# Side chains at the interface of a minibinder and a peptidylprolyl isomerase

The starting design is an 82-residue minibinder that lays two helices against its target, a peptidylprolyl isomerase. Helix 2 supplies most of the contacts, while helix 1 adds hydrophobic packing and a salt bridge. All structures and outcomes here are computed rather than measured, so real binding may differ.

Target sequence: MKQLATTLLLLIFGVFFMQTQAQNPTINIEGTSASIVSKLGKSLVLTDQQQPKLLTLVTNYLQQKSNIQALKGSNEKAYQTKLNSMQNGLNNKLKALLGTEQFNNYLSLKPAAPDATNVLTYLYY

Starting binder: DLELLRFLLRQFEEIRRNLERGIRRYQRMMREADAAGGEGMATYQAALRGEVQLQIRLEIAEKAEREARREIREEERRLANQ

Predicted complex (target, then binder):
């Protein structure tokens, strides 16, 4: 009874005072972003003006995804909600950056399932 | 002790409410930063990191509330059977 209540209190305070480092692989955001933009540049036939703007969008998206990685496993509902919101935001910005045909092609490039050999997986999964 | 369990539940509820208010504040900051475009990106990322910390704590506080409520029900049953 009192031991359980004390345990709950210590658990709450312990988490608030301890930084739990997730043992997730650290991706090279800059390198991964460059690879994604190179692949999309060829597939979508990007203009010279679109390429640096796409690099900024992809880099920002991957930074956001890295920032929420600690939610995976800790608060899965919050993770999925945030990831869905971030993907919708990315798609809206891509609609504004890309022409209609380019954006439709972007949507068609989604891998059928997560694929470690396809760098575009990081944008869709 | 039932009185102690009820006190702890009230503390967890207050912690949860404070966390929910902080999360809403960070979400407002992110919406405002996103409307500013590229100039708001650093603020957006910092607010996102702040919200993530509060969401982790919120899940723990909600679990603690559920556990405290379960313990209160069990103690009430035990006392009613005596």
């Amino acid at each position: 009874m009192k031991q359980l209540a004390t345990t709950l209190l210590l658990l709450i305070f312990g988490v608030f005072f301890m930084q739990t480092q997730a043992q997730n692989p650290t991706i090279n955001i800059e390198g991964t972003s460059a690879s994604i933009v190179s692949k999309l540049g060829k597939s979508l036939v990007l203009t010279d003006q679109q390429q640096p703007k796409l690099l900024t969008l992809v880099t920002n998206y991957l930074q956001q995804k890295s920032n929420i990685q600690a939610l995976k496993g800790s608060n899965e509902k919050a993770y999925q909600t945030k990831l869905n919101s971030m993907q919708n935001g990315l798609n809206n910005k891509l609609k504004a950056l890309l022409g209609t045909e380019q954006f439709n092609n972007y949507l068609s490039l989604k891998p059928a399932a997560p694929d470690a050999t396809n760098v575009l997986t990081y944008l869709y999964y | 002790d039932l009185e102690l369990l009820r006190f702890l539940l009230r503390q967890f509820e207050e912690i949860r409410r404070n966390l929910e208010r902080g999360i809403r504040r960070y979400q407002r900051m992110m919406r405002e930063a996103d409307a500013a475009g590229g100039e708001g990106m650093a603020t957006y990322q910092a607010a996102l990191r702040g919200e993530v910390q509060l969401q982790i704590r919120l899940e723990i506080a909600e679990k603690a509330e559920r556990e405290a409520r379960r313990e209160i029900r069990e103690e009430e049953r035990r006392l009613a059977n005596q």

Each design is compared with the running best, initially the starting binder. Swaps always refer to binder residues.

## The middle of the two helices

Binding with p.Leu19Ile is predicted to hold. Neither side chain keeps a steady contact with the target, which may be why moving the branch point matters little. Elsewhere, binder Ile56 and Glu71 lose their packing against target Leu71 and Leu4, respectively, at no evident cost. The swap is not carried forward.

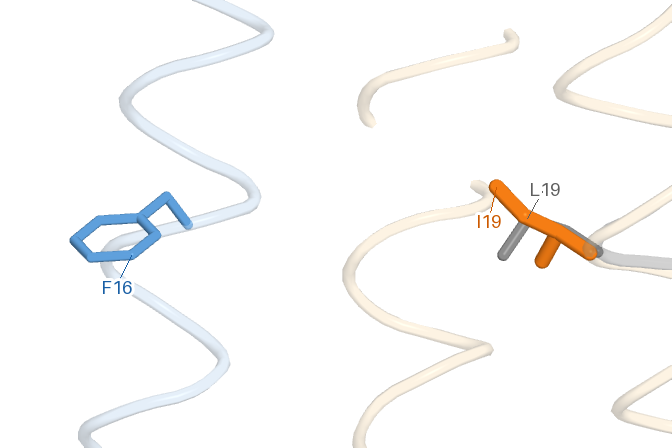
p.Leu19Ile near target Phe16, with the old side chain gray, the new one orange and target residues blue. The close-ups each come from a single predicted structure, whose polar contacts are dashed; a bond that most other predictions lack is treated as absent in the text.

Under p.Val52Tyr, modelled binding is far worse. Binder Val52 nestles against target Ile68 and Leu71, whereas the tyrosine variant cannot be placed reliably. I suspect this hydrophobic patch has room for a small branched group but not a phenol ring. Valine stays.

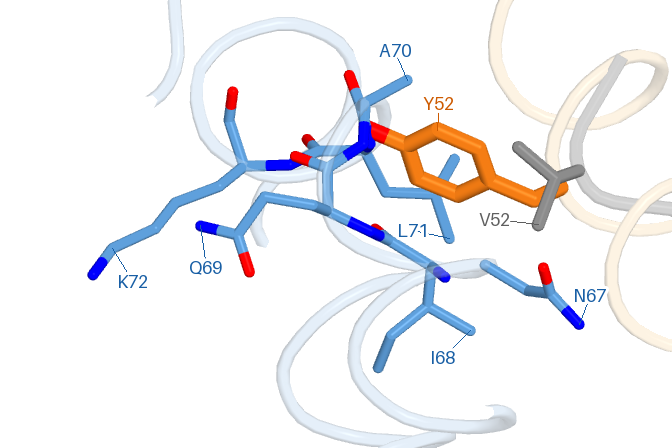
p.Val52Tyr overlaid on the earlier pose, by target Ile68 and Leu71.

For p.Glu51Asp, the computed call on binding is strongly unfavorable. Binder Glu51 forms a salt bridge with target Lys82, and with aspartate no convincing complex emerges. Since the charge is unchanged, the likely problem is a reach shortened by one methylene. Glutamate is retained.

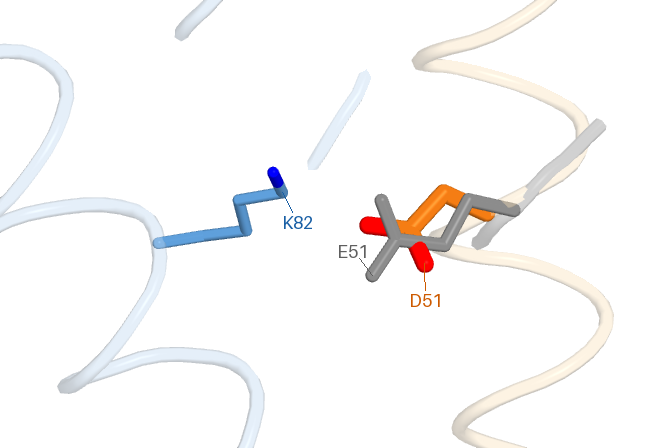
p.Glu51Asp overlaid on the earlier pose, with target Lys82.

The way I see it, p.Glu59His is a predicted gain for binding. Both side chains rest against target Asn75, and binder Ile56 loses touch with target Leu71, so the contacts don't explain the gain. A mostly neutral ring may suit the neighboring amide better than a carboxylate does. This becomes the running best.

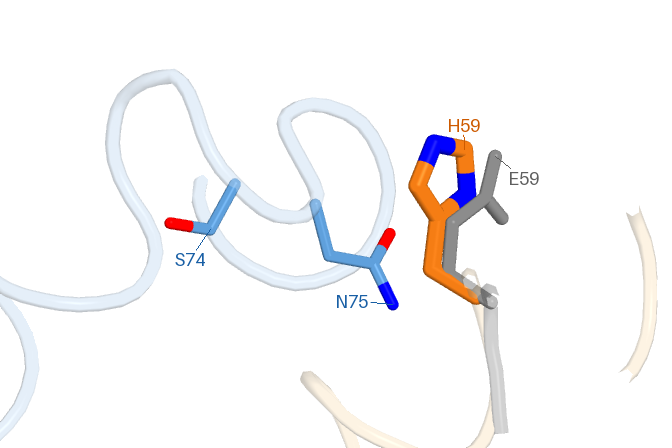
p.Glu59His beside target Ser74 and Asn75.

The p.Arg57Asp variant's predicted affinity sinks far below the running best. Binder Arg57 leans on target Val15, presumably through its long aliphatic stem, while the variant has no dependable placement. Aspartate would bring a negative charge near that greasy surface with little carbon to cover it. Arginine stays.

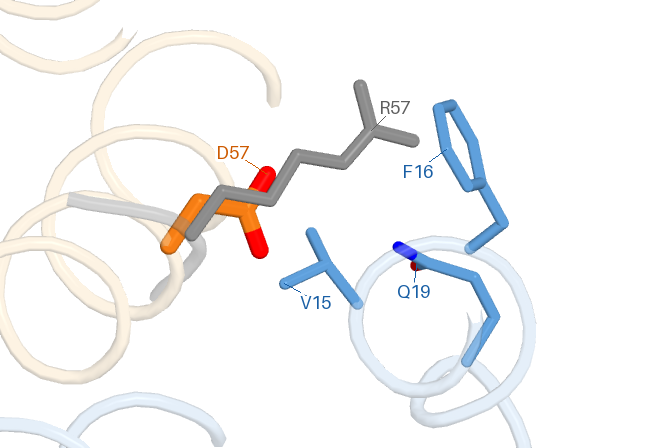
p.Arg57Asp overlaid on the earlier pose, near target Val15, Phe16 and Gln19.

With p.Arg49Leu, the binder's modelled hold on the target loosens sharply. Binder Arg49 lies against target Asn67, and with leucine the docking becomes uncertain. A shorter, purely nonpolar side chain is plausibly a poor partner for that amide, and the swap is dropped.

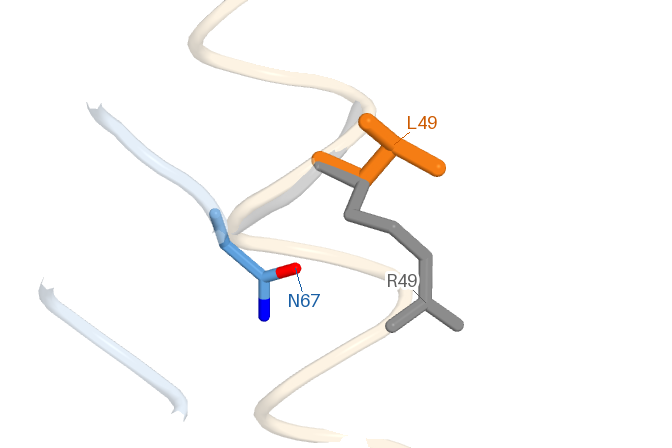
p.Arg49Leu overlaid on the earlier pose, with target Asn67.

## The two ends of helix 1

Binding with p.Asp34Glu is expected to worsen greatly. Binder Asp34 makes a salt bridge to target Lys93, but the glutamate variant finds no trustworthy pose. Lengthening this acid costs heavily, as shortening binder Glu51 does, which suggests that each bridge needs a particular geometry as well as a charge. Aspartate remains.

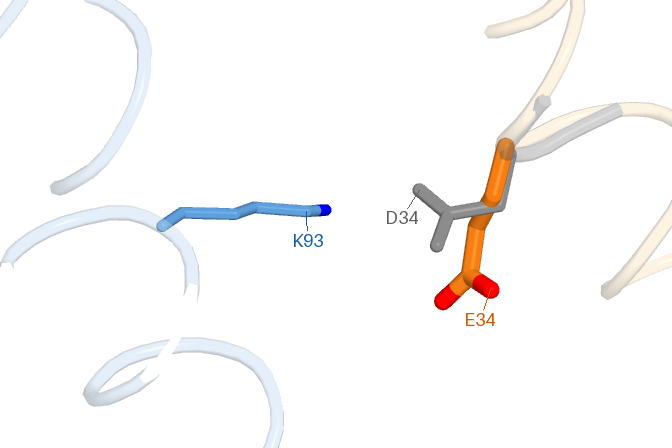
p.Asp34Glu overlaid on the earlier pose, with target Lys93.

Under p.Leu5Phe, predicted binding is essentially unaffected. Leucine touches target Leu4, whereas phenylalanine reaches target Thr6 and Leu9, and binder Phe12 picks up target Phe16. This looks like one packing arrangement traded for a comparable one, and the running best keeps leucine.

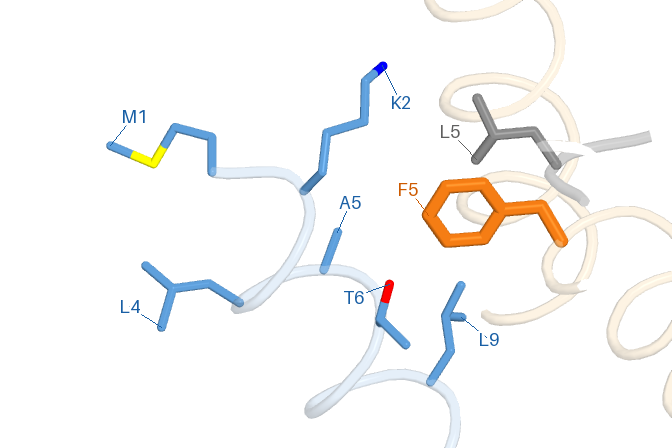
p.Leu5Phe among target Leu4, Thr6 and Leu9.

## The packing faces of the helices

On p.Leu48Phe, the predicted verdict for binding is very unfavorable. Binder Leu48 fits among target Gln64, Asn67 and Ile68, and the phenylalanine variant cannot be docked with confidence. The site is probably too snug for a rigid ring, so although both residues are hydrophobic, they are not interchangeable here. Leucine stays.

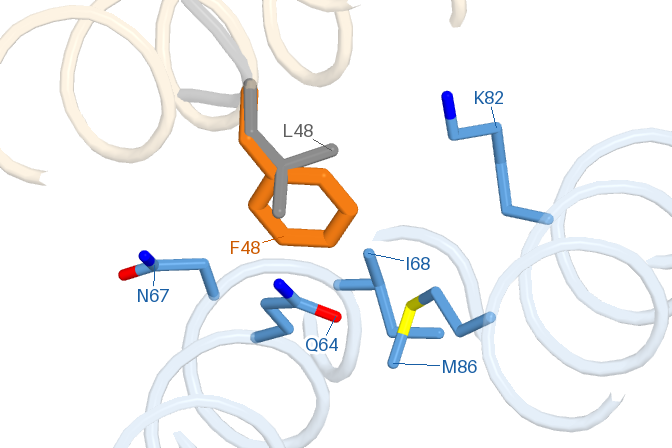
p.Leu48Phe overlaid on the earlier pose, among target Gln64, Asn67 and Ile68.

As I read it, p.Gln55Tyr is a large loss for computed binding. Binder Gln55 shares a backbone-mediated hydrogen bond with target Asn75 and sits against target Ala78. Tyrosine leaves the complex poorly defined, perhaps because its bulk prevents the close approach that bond needs. Glutamine is retained.

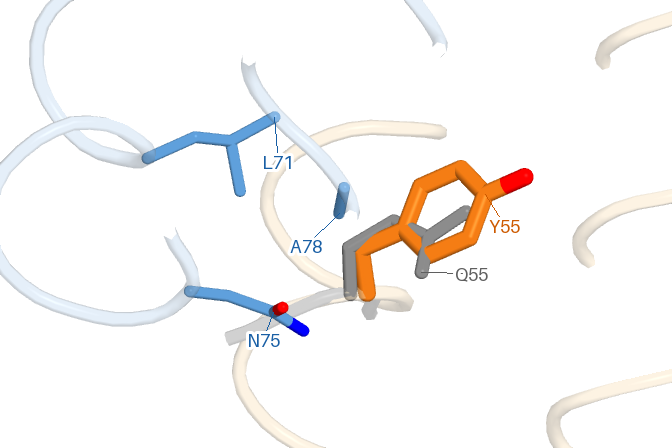
p.Gln55Tyr near target Leu71, Asn75 and Ala78.

The p.Leu8Ile variant's expected affinity stays about level with the running best. Either isomer contacts the target's own Leu8, so hydrophobic character may count for more here than exact shape. The swap is not kept.

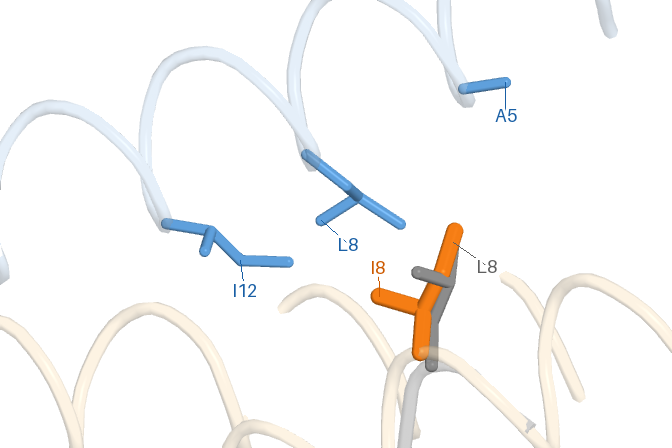
p.Leu8Ile facing target Ala5, Leu8 and Ile12.

With p.Met41Ser, the binder's predicted grip weakens severely. Binder Met41 lies along target Asn60, and the serine variant settles into no clear position. Serine could hydrogen bond to an amide in principle, but it is probably too short to replace methionine's packing. Methionine stays.

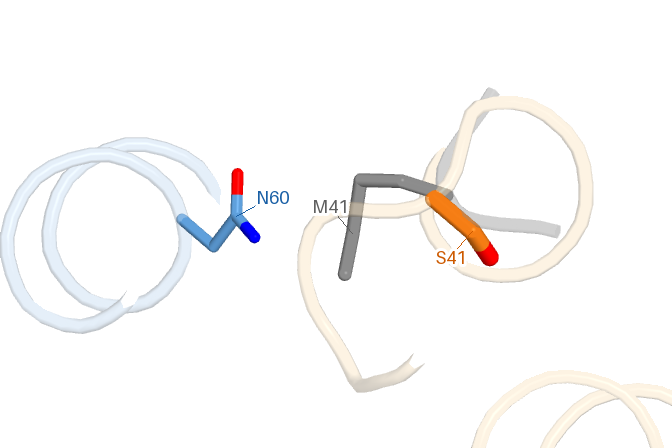
p.Met41Ser overlaid on the earlier pose, with target Asn60.

Binding with p.Ile56Leu worsens in the prediction. Isoleucine contacts target Ala70 and Ser74, while leucine keeps Ala70 and trades Ser74 for target Leu71. Binder His59 gains a hydrogen bond to the backbone of target Ser74, apparently without making up the difference. Isoleucine's branch close to the backbone may fit this surface better, and it is retained.

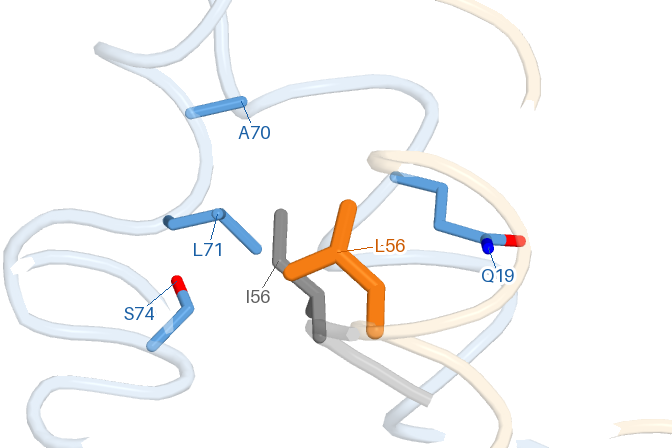
p.Ile56Leu beside target Ala70, Leu71 and Ser74.

## Around the turn and along helix 2

Under p.Gly38Glu, modelled binding is better. Glycine has no steady target contact, while glutamate just grazes target Thr56, and binder Ala64 gains packing against target Leu11. So faint a touch may not be the whole explanation: glutamate favors a helix more than glycine does and could steady the start of helix 2. The swap joins His59 in the running best.

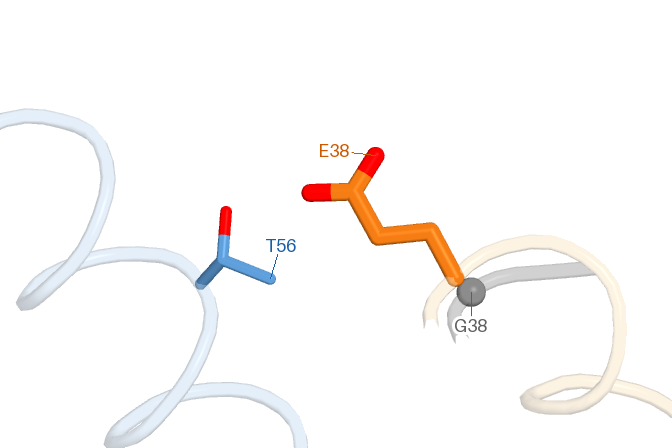
p.Gly38Glu beside target Thr56.

For p.Met30Gln, the computed call on binding is favorable. Methionine only brushes target Lys82, whereas glutamine hydrogen bonds to it. Binder Gln45 also gains a hydrogen bond to target Asn60. An amide oxygen is a better acceptor than a thioether sulfur, which plausibly suits a lysine neighbor. This swap is carried forward too.

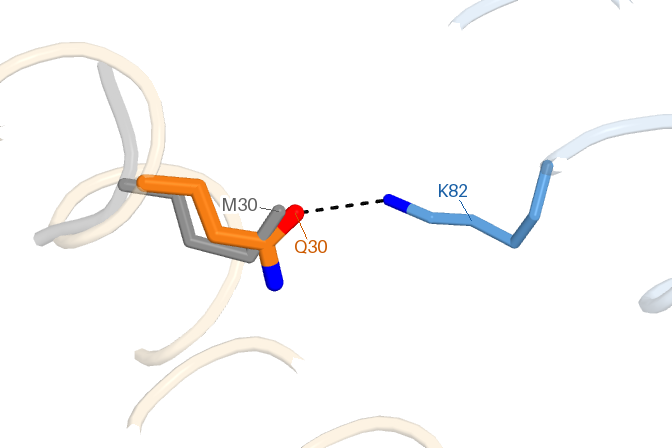
p.Met30Gln beside target Lys82.

The way I see it, p.Ile56Trp is a heavy predicted loss for binding. In the running best, isoleucine spans target Met18, Ala70 and Ser74. Tryptophan packs against target Val15 and Met18, giving up the other two, although binder His59 again gains a hydrogen bond to the backbone of target Ser74. Both replacements at this position lose direct packing on that serine, so I infer that isoleucine's particular shape matters more than hydrophobic bulk. The swap is dropped.

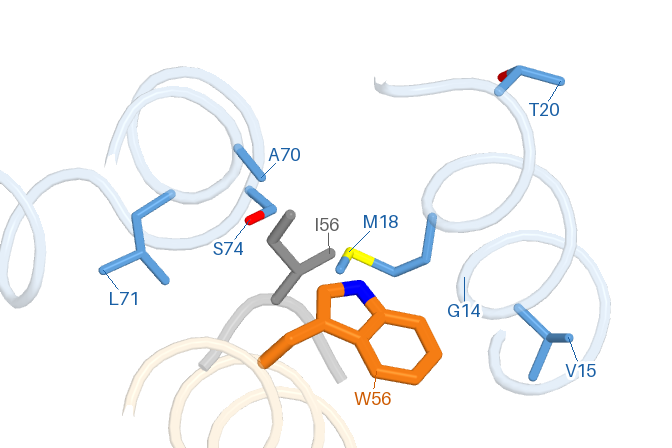
p.Ile56Trp among target Val15, Met18, Ala70 and Ser74.

## The whole interface

The best design overall is p.Met30Gln + p.Gly38Glu + p.Glu59His. It is predicted to bind far better than the start, and its interface is modelled with confidence.

Final binder: DLELLRFLLRQFEEIRRNLERGIRRYQRMQREADAAGEEGMATYQAALRGEVQLQIRLHIAEKAEREARREIREEERRLANQ

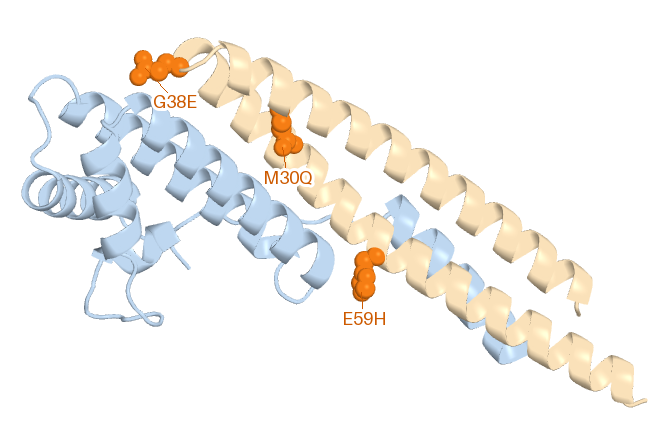
The final complex, with the target pale blue, the binder pale orange and the side chains of p.Met30Gln + p.Gly38Glu + p.Glu59His as orange spheres.

The predictions favor a closely fitted aliphatic center on helix 2: binder Leu48 and Val52 around target Ile68, and binder Ile56 reaching target Met18, Ala70 and Ser74. Binder Leu8, Phe12, Ile60 and Ala64 cover the target's hydrophobic N-terminal stretch. Long, flexible side chains are preferred at binder Met41, Arg49, Gln55 and Arg57, though each rests on a single comparison.

Among the polar contacts, the models favor binder Asp34 for target Lys93, and binder Glu51 and Gln30 for target Lys82. Binder Glu38 hydrogen bonds to target Thr56 in the final complex, binder Gln45 does so with target Asn60 and Asn67, and binder His59 rests on target Asn75.

The predictions argue against aromatic bulk at binder positions 48, 52, 55 and 56, against shortening the side chains at 41, 49 and 57, and against changing the length of either salt-bridging acid. They are indifferent to the hydrophobic swaps at binder positions 5, 8 and 19, and reward well-matched polar side chains around an undisturbed center.